Nanobody edits against a Planctomycetota amidohydrolase

The surface covered by this nanobody is mostly helical, on a protein annotated as an amidohydrolase from Planctomycetota; the sequence used may be only one of its domains. The surface mixes acidic patches, basic side chains and exposed nonpolar or aromatic residues, so a binder has to satisfy both charge and greasy contact. Structures and outcomes alike are model predictions, and none has been tested at the bench.

Target sequence: MTITEKMAEVDDLLTHVWMVRTFLKHSEEAEEDEDLQKVHRMLYDYMHTLGVFWDKRDAEGYIGQASRKWHRLRNAKDQFVELQPEISTHMNFQMARRSLEQAVDKIGRLLGTVS
Starting nanobody sequence: QVQLQESGGGVVGPGGSLRLACAFSGRTFSDYAIAWFRQTPGEERDFVAAISPRGTLQSYGDFVEGRFTITRDNAKNTVNLQMNFLKPEDTADYYCAAFTMYLGSEDDPYWGQGTQVTVSS

Here is the predicted structure of the unmutated complex.
Amino acid sequence: MTITEKMAEVDDLLTHVWMVRTFLKHSEEAEEDEDLQKVHRMLYDYMHTLGVFWDKRDAEGYIGQASRKWHRLRNAKDQFVELQPEISTHMNFQMARRSLEQAVDKIGRLLGTVS
Amino acid sequence: QVQLQESGGGVVGPGGSLRLACAFSGRTFSDYAIAWFRQTPGEERDFVAAISPRGTLQSYGDFVEGRFTITRDNAKNTVNLQMNFLKPEDTADYYCAAFTMYLGSEDDPYWGQGTQVTVSS
């Protein structure tokens, strides 16, 4: 897999993460829960810094930044996994949790991070 | 300006099939993840399915139970939802929505107008 193909695949998965972030940000639950607000802000912050590298088609810069900050993305996922059953048992929140777990796990494997 | 148009809804008997389409225009389609939601009057929109921009990840709501398949064709700027073994409880308005994370993009997803699916009751 070339570095350019890796960037494209990570970016593909991060757009799925963005869908989860957008759901959380617009939820009524997030208006009332500071921990949930922190989660969707952490997701935004991780993805926001990659846009510059994407716009320049700088695959090495993109993968380097994604790898350097990956623990922040994992931490956001871990926090949401803990929060989700306390916040809502509604199917949309359960799906958001599973989608985030799947996407972050795949990103971690592509970046060569195991934990 | 992104525009989404759903089609393929209709009336079908229990156990039947329908294929919904979501047509995308106005921006670069391959930059967007697409999701399907459904809604009955007086209720919240329920997640049905989603597909990442390149299709490397698909997600489904638990009620789908393997009956629906989401696919995308980036050459035609469309996403399809193949719905098989339809049940009366699948009766709803079905909406597609588009999501992107590019710098300067709006926080809100783009929504289509919806297409009605009715399974005979």
């Amino acid at each position: 897999m070339t570095i350019t193909e890796k960037m494209a695949e990570v970016d593909d998965l991060l757009t799925h993460v963005w869908m989860v972030r957008t759901f959380l940000k617009h939820s009524e639950e997030a208006e009332e829960d500071e921990d949930l607000q922190k989660v969707h802000r952490m997701l935004y912050d991780y993805m926001h810094t990659l846009g510059v590298f994407w716009d320049k088609r700088d695959a090495e810069g993109y993968i380097g930044q994604a790898s350097r900050k990956w623990h922040r993305l994992r931490n956001a996922k871990d926090q949401f996994v803990e929060l989700q059953p306390e916040i809502s048992t509604h199917m949309n929140f359960q799906m958001a949790r599973r989608s985030l777990e799947q996407a972050v796990d795949k990103i971690g494997r592509l970046l060569g991070t195991v934990s | 300006q992104v525009q989404l148009q759903e089609s393929g809804g209709g009336v079908v008997g229990p156990g039947g099939s329908l294929r919904l389409a979501c047509a995308f225009s106005g921006r670069t389609f391959s930059d967007y993840a697409i999701a399907w939601f459904r809604q009955t009057p007086g209720e919240e929109r329920d997640f049905v399915a989603a597909i990442s921009p390149r299709g490397t990840l698909q997600s489904y709501g638990d009620f789908v139970e393997g009956r629906f398949t989401i696919t995308r064709d980036n050459a035609k700027n469309t996403v399809n939802l193949q719905m098989n073994f339809l049940k009366p409880e699948d009766t709803a308005d079905y909406y597609c929505a588009a999501f992107t994370m590019y710098l300067g993009s709006e926080d809100d997803p783009y929504w289509g107008q919806g297409t009605q699916v009715t399974v005979s009751s």

Numbering runs sequentially along each chain, not by an antibody scheme. In the starting model, the binder's second loop (CDR2, around 50-59) lay over target Asp12, Leu13, His16 and Lys106. Its third loop (CDR3, around 99-109) covered target Trp18, Met19, Met47, Trp54 and a basic group, Arg21 and Lys25. Framework residues Arg45 and Phe47 made backbone hydrogen bonds to target Asn92, and Asp62 paired with target Arg98. Each trial was compared with the running best, and its edits were carried forward only if the prediction improved.

Trial 1. The edit was Ala33Thr + Pro53Tyr + Gly55Arg + Leu57Asn. Leu57 sat against target Leu13, His16, Ala103 and Lys106, and Pro53 against Asp12 and Thr15; Ala33 and Gly55 made only slight contact. With these four in place, predicted binding fell sharply. The model gave no placement reliable enough to read new contacts from. Polar Asn in place of greasy Leu57 may have contributed, but the edits cannot be separated.

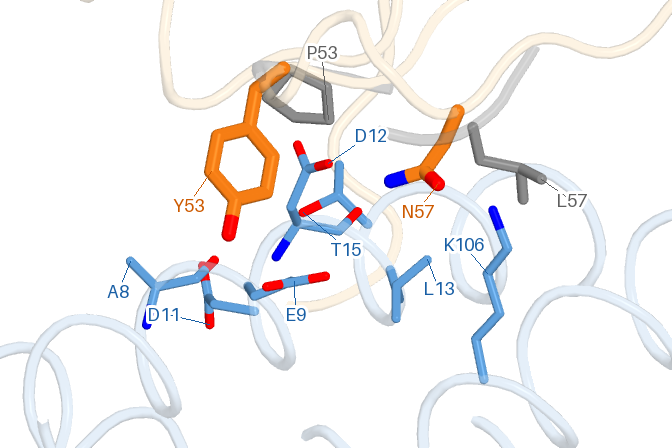
Leu57Asn and Pro53Tyr near target Leu13, Thr15 and Lys106, with the variant laid onto the earlier pose; old side chains are gray, new ones orange and target residues blue. Here and below, any dashes link polar atoms that lie close in one sampled model; a bond that most other predictions lack is treated as absent in the text.

Trial 2. The edit was Asp31His + Pro53His + Thr56Asn + Phe99Ile. Thr56 hydrogen-bonded to target Asp12 and Lys106, Phe99 lay on Met19 and Thr22, Pro53 touched Asp12 and Thr15, and Asp31 only grazed Thr15. For the quadruple mutant, predicted target binding was greatly diminished. His53 reached target Asp11 and Trp54, Asn56 kept one hydrogen bond to Asp12, and Ile99 moved to Trp18. The whole binder shifted, costing Phe47 its bond to Asn92. Losing the aromatic ring at 99 may have hurt, though the blame is shared.

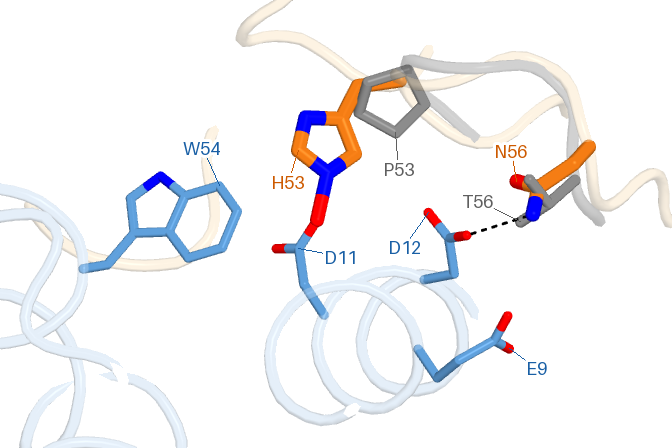
Thr56Asn and Pro53His beside target Asp11, Asp12 and Trp54, with the old binder laid onto the new pose.

Trial 3. The edit was Phe99Leu + Tyr102Phe. Phe99 covered target Met19 and Thr22, while Tyr102 both stacked against Trp54 and hydrogen-bonded to it. For this double variant, the interface with the target was predicted to bind much worse. Leu99 kept its old neighbors and added Trp18; Phe102 stayed on Trp54 without the hydrogen bond. The missing hydroxyl at 102 is a likely part of the cost, but the pair was never split.

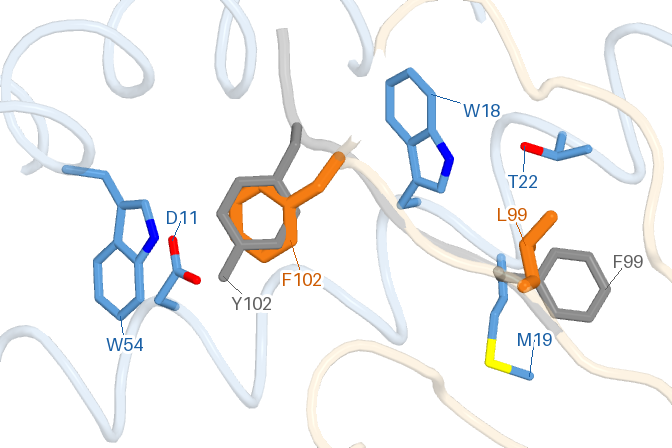
Phe99Leu and Tyr102Phe near target Trp18, Met19, Thr22 and Trp54.

Trial 4. The edit was Arg54Ser + Met101Arg. Arg54 lay along target Ala8 and Asp12, with a backbone hydrogen bond to Asp12; Met101 was surrounded by Leu14, Thr15, Trp18 and Met47. Per the model, the pair appeared to compromise binding. Ser54 hydrogen-bonded to Asp12 but lost Ala8. Arg101 formed a salt bridge with Asp11, yet gave up Leu14 and Thr15. A charged side chain probably suits this largely nonpolar spot less well than Met.

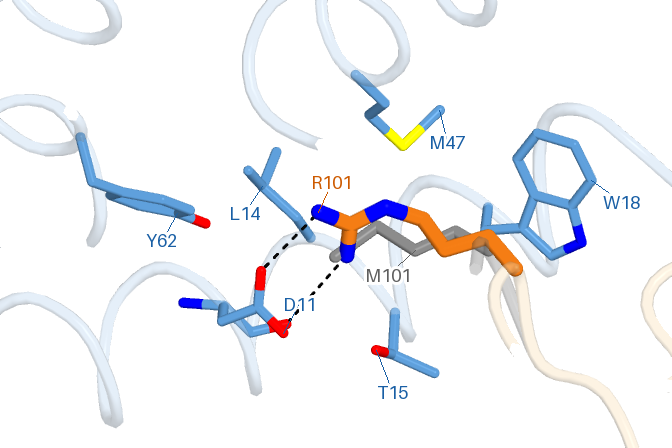
Met101Arg among target Asp11, Leu14, Trp18 and Met47.

Trial 5. The edit was Ala35Leu + Ile51Trp + Phe99Leu + Met101Phe. Ala35 and Ile51 lightly touched target Met19 and His16, Phe99 covered Met19 and Thr22, and Met101 filled the space by Leu14, Thr15, Trp18 and Met47. With all four in place, binding was predicted to fall a long way. Leu35 settled on Met19, Trp51 found no lasting contact, Leu99 swapped Thr22 for Trp18, and Phe101 lost Thr15 and Met47. Added bulk at 35 and 51 may have disturbed the fit.

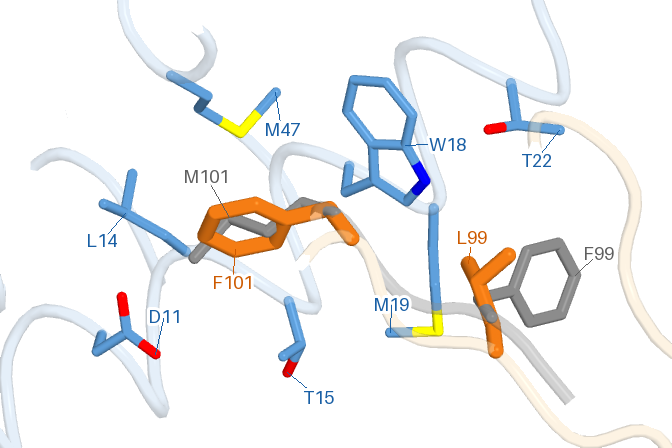
Met101Phe and Phe99Leu near target Leu14, Trp18, Met19 and Met47.

Trial 6. The edit was Ser52Asn + Ser59Arg. Ser52 hydrogen-bonded to target Asp12, and Ser59 to His16 and Ser99. In this double mutant, predicted target binding was strongly diminished. Asn52 left Asp12 for Thr15, and Arg59 kept only Ser99. The binder shifted, and Arg45 and Phe47 both lost their bonds to Asn92. A long Arg where a small Ser had fitted is one plausible cause.

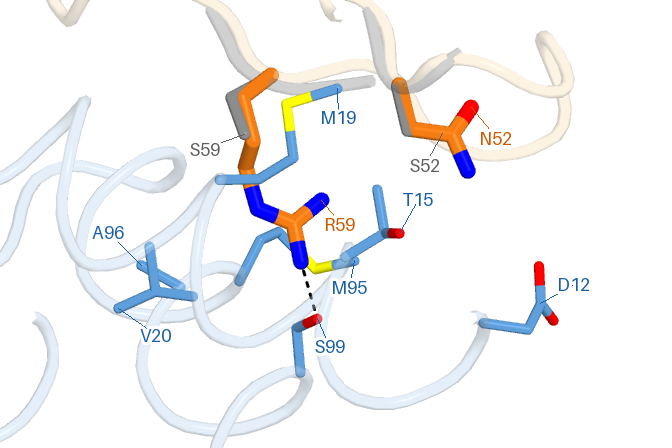
Ser59Arg and Ser52Asn near target Asp12, Thr15 and Ser99, with the old binder laid onto the new pose.

Trial 7. The edit was Ala50Leu + Ile51Gln + Leu57Glu + Ser59Tyr. Ala50 rested on target Met19, Ile51 skimmed His16, Leu57 covered Leu13, His16, Ala103 and Lys106, and Ser59 hydrogen-bonded to His16 and Ser99. For this variant, the interface was predicted to bind far worse. Leu50 added His16, Gln51 held nothing steadily, and Tyr59 touched His16 without hydrogen bonds. Glu57 paired with Lys106 but came close to Glu9, a like charge that probably offset the gain.

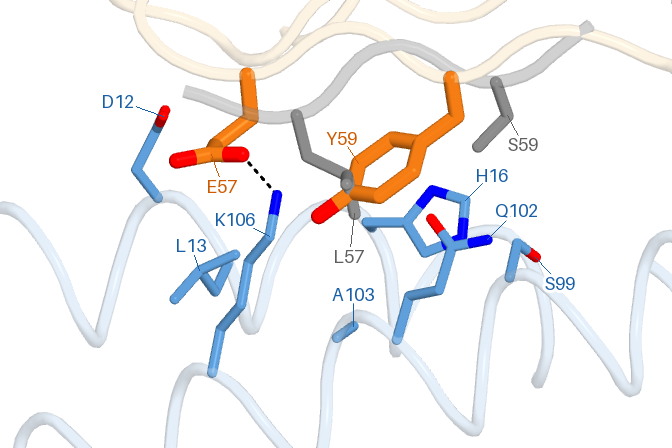
Leu57Glu and Ser59Tyr near target Leu13, His16, Ser99 and Lys106.

Trial 8. The edit was Arg54Gly + Leu57Ile + Leu103Pro + Asp107Ser. Arg54 lay on target Ala8 and Asp12, Leu57 on the Leu13, His16, Ala103 and Lys106 patch, and Asp107 bridged to Arg21 and Lys25; Leu103 had no steady contact. Per the model, the set appeared to compromise binding severely. Gly54 kept only its backbone bond to Asp12, Ile57 retained most of its patch, Pro103 still touched nothing, and Ser107 lost both salt bridges. That lost charge pairing is a likely contributor.

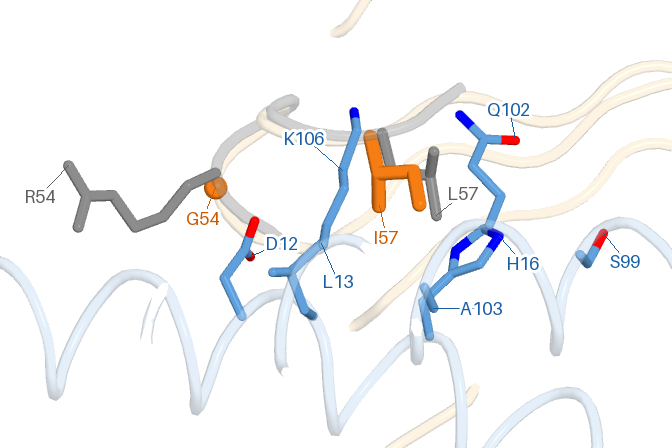
Leu57Ile and Arg54Gly near target Asp12, Leu13, His16 and Ala103.

Trial 9. The edit was Ser52Ala + Leu57Val + Thr100Leu + Tyr102Glu. Ser52 hydrogen-bonded to target Asp12, Leu57 covered Leu13, His16, Ala103 and Lys106, Thr100 made a backbone hydrogen bond to Trp18, and Tyr102 engaged Trp54. With these edits in place, predicted binding dropped heavily. Ala52 lost its hydrogen bond, Val57 reached only Asp12 and His16, Leu100 lost its backbone bond, and the pose shifted. Glu102 left Trp54 and sat near Asp55, where like charges probably repelled.

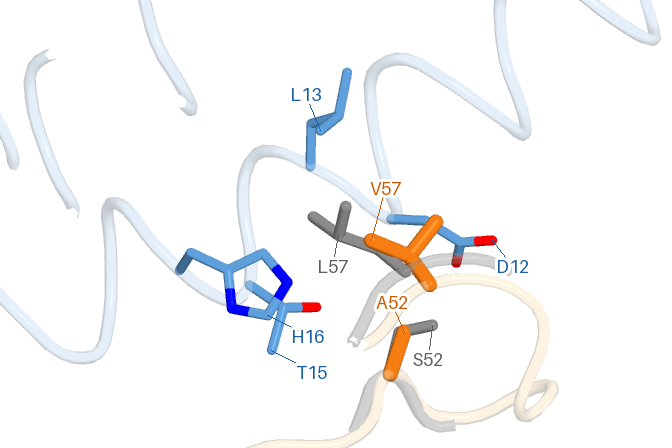
Leu57Val and Ser52Ala near target Asp12, Leu13 and His16, with the old binder laid onto the new pose.

Trial 10. The edit was Arg54Thr alone. Arg54 lay against target Ala8 and Asp12 and made a backbone hydrogen bond to Asp12. In the mutant, target binding was predicted to be diminished. Thr54 kept the Asp12 contacts and added a side-chain hydrogen bond there, but lost Ala8; neighboring Thr56 lost its backbone bond to Asp12. The shorter, uncharged side chain probably serves this acidic edge less well.

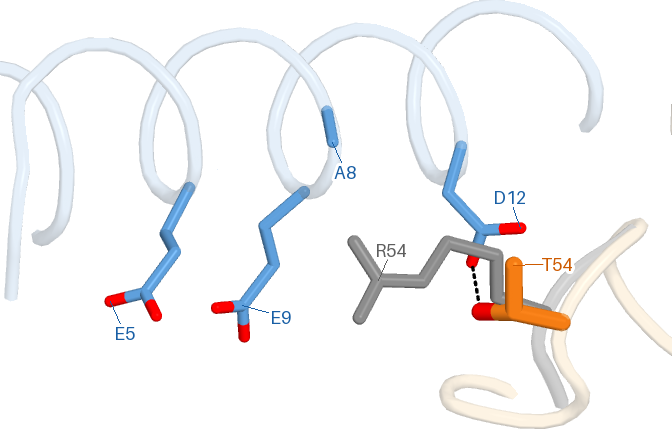
Arg54Thr near target Ala8, Glu9 and Asp12.

Trial 11. The edit was Ser52Asn alone. Ser52 both hydrogen-bonded to target Asp12 and nestled against it. For the Ser52Asn variant, the interface was predicted to bind much worse. Asn52 kept the hydrogen bond but not the close contact, while Arg54 lost Ala8 and Thr56 lost its backbone bond to Asp12. The larger amide side chain may have disturbed its neighbors.

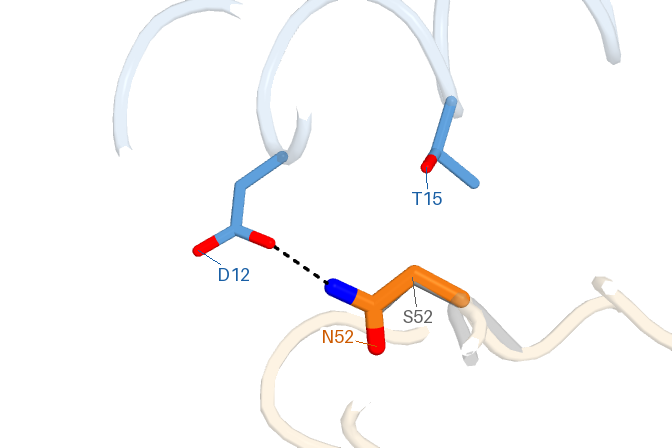
Ser52Asn near target Asp12 and Thr15, with the old binder laid onto the new pose.

Trial 12. The edit was Thr56Ser alone. Thr56 made backbone hydrogen bonds to target Asp12 and Lys106, and its side chain also bonded to and rested on Asp12. Per the model, Thr56Ser appeared to boost binding, so it joined the running best. Ser56 kept all those hydrogen bonds and added one to Glu9, while losing some contact with Asp12. The smaller hydroxyl side chain probably suits this polar spot.

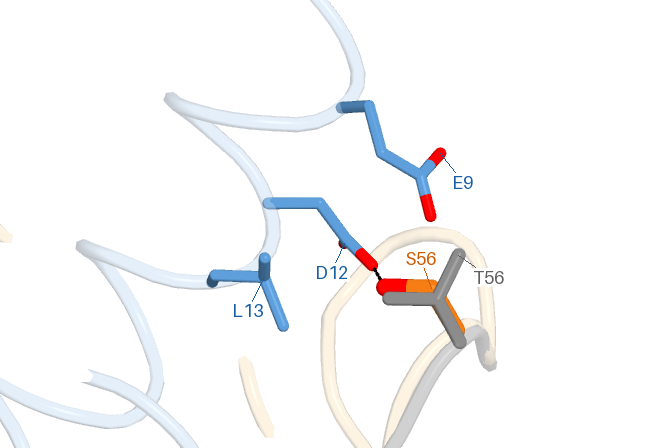
Thr56Ser near target Glu9, Asp12 and Leu13.

Trial 13. The edit was Ile51Phe + Ser52Tyr, made with Ser56 present. Ile51 made little contact with target His16, whereas Ser52 hydrogen-bonded to Asp12. With both in place, binding was predicted to fall steeply. No trustworthy placement emerged, so the contacts cannot explain the result; two much bulkier side chains side by side may simply not have fitted.

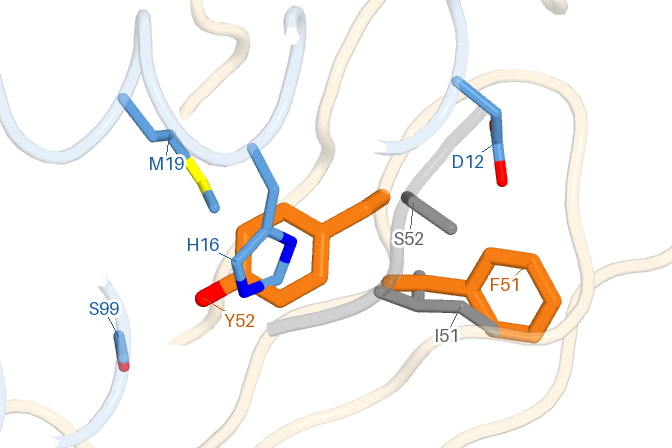
Ser52Tyr and Ile51Phe near target Asp12, His16 and Met19, with the variant laid onto the earlier pose.

Trial 14. The edit was Arg54Gly alone. Arg54 still lay on target Ala8 and Asp12, with its backbone bonded to Asp12. In the mutant, target binding was predicted to be greatly diminished. Gly54 kept the backbone bond and nothing else, and Ser56 lost its hydrogen bond to Glu9. Removing the whole side chain, with its charge and reach, is the likely cause.

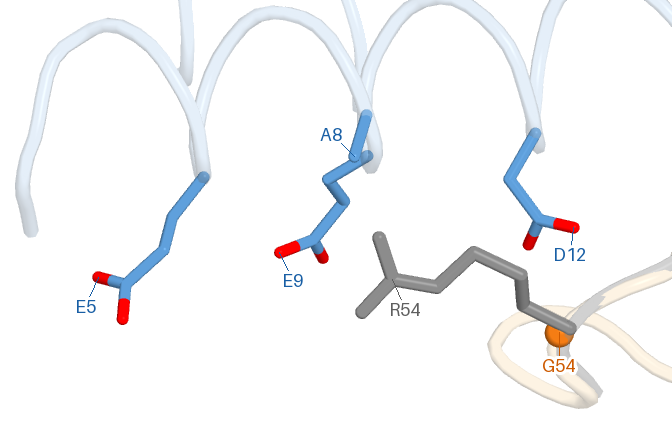
Arg54Gly near target Ala8, Glu9 and Asp12.

Trial 15. The edit was Phe99Tyr + Tyr102Arg. Phe99 covered target Met19 and Thr22; Tyr102, in the running best, hydrogen-bonded to Asp11 and lay on Trp54. For this double variant, the interface was predicted to bind far better, and both edits were kept. Tyr99 held the same neighbors, while Arg102 stayed on Trp54 and formed a salt bridge with Asp11. That opposite-charge pairing probably helped, though the two edits were not tested apart.

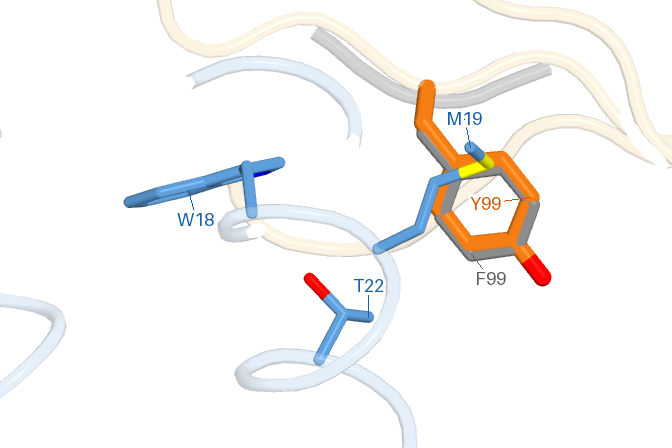
Phe99Tyr near target Trp18, Met19 and Thr22.

Trial 16. The edit was Ser52Thr + Gly104Arg + Glu106Pro + Asp108Lys. Ser52 hydrogen-bonded to and touched target Asp12, Asp108 hydrogen-bonded to His26, and Gly104 and Glu106 had no steady contact. Per the model, the set appeared to boost binding, and all four were kept. Thr52 held Asp12 and added His16, Lys108 rested on His26, and Arg104 and Pro106 still touched nothing steadily. Thr's extra methyl may have helped, but no single edit can be credited.

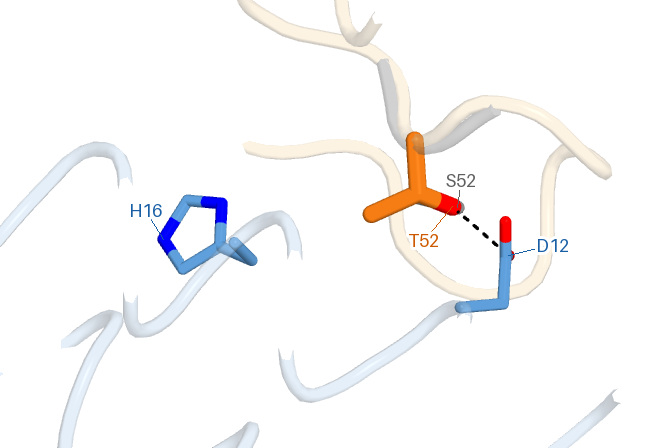
Ser52Thr near target Asp12 and His16.

The last variant was the overall best, predicted to bind far better than the start. It carries Ser52Thr, Thr56Ser, Phe99Tyr, Tyr102Arg, Gly104Arg, Glu106Pro and Asp108Lys.

Final nanobody sequence: QVQLQESGGGVVGPGGSLRLACAFSGRTFSDYAIAWFRQTPGEERDFVAAITPRGSLQSYGDFVEGRFTITRDNAKNTVNLQMNFLKPEDTADYYCAAYTMRLRSPDKPYWGQGTQVTVSS

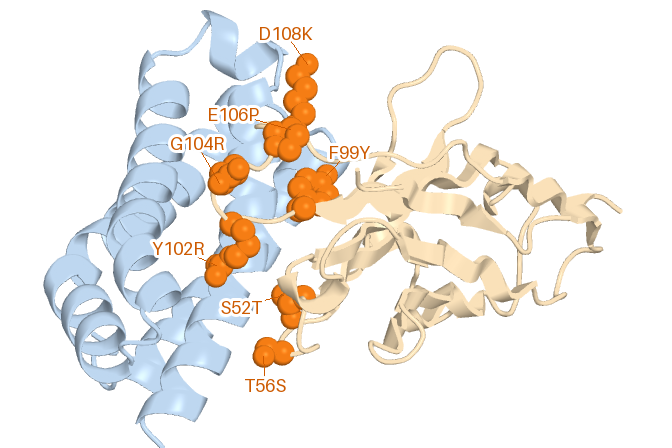
The whole final complex, with the target in pale blue, the binder in pale orange and the side chains that differ from the start as orange spheres.

What this target wants from a binder

The predictions favor a CDR2 that is compact and polar where it meets target Asp12 and Glu9. Ser at 56 is the clearest gain, since it was tested alone. Position 52 favors a small hydroxyl residue: Asn lost on its own, while Thr won only in company. Arg54 is best left alone, as Gly and Thr each lost singly and Ser lost in a pair. Leu57 should probably stay too; Asn, Glu, Ile and Val all appeared in losing sets, though never alone.

In CDR3, position 99 seems to want an aromatic side chain over target Met19 and Thr22, because sets with Leu or Ile lost and the one with Tyr won. Position 102 favors a side chain that can lie on target Trp54 and also answer the acid at Asp11, as Arg does; avoid Glu there. Met101 suits its mostly nonpolar surroundings, and Asp107 suits target Arg21 and Lys25, but the evidence for both comes from combined edits. Large residues at 51 and 59 are also best avoided, with the same caution.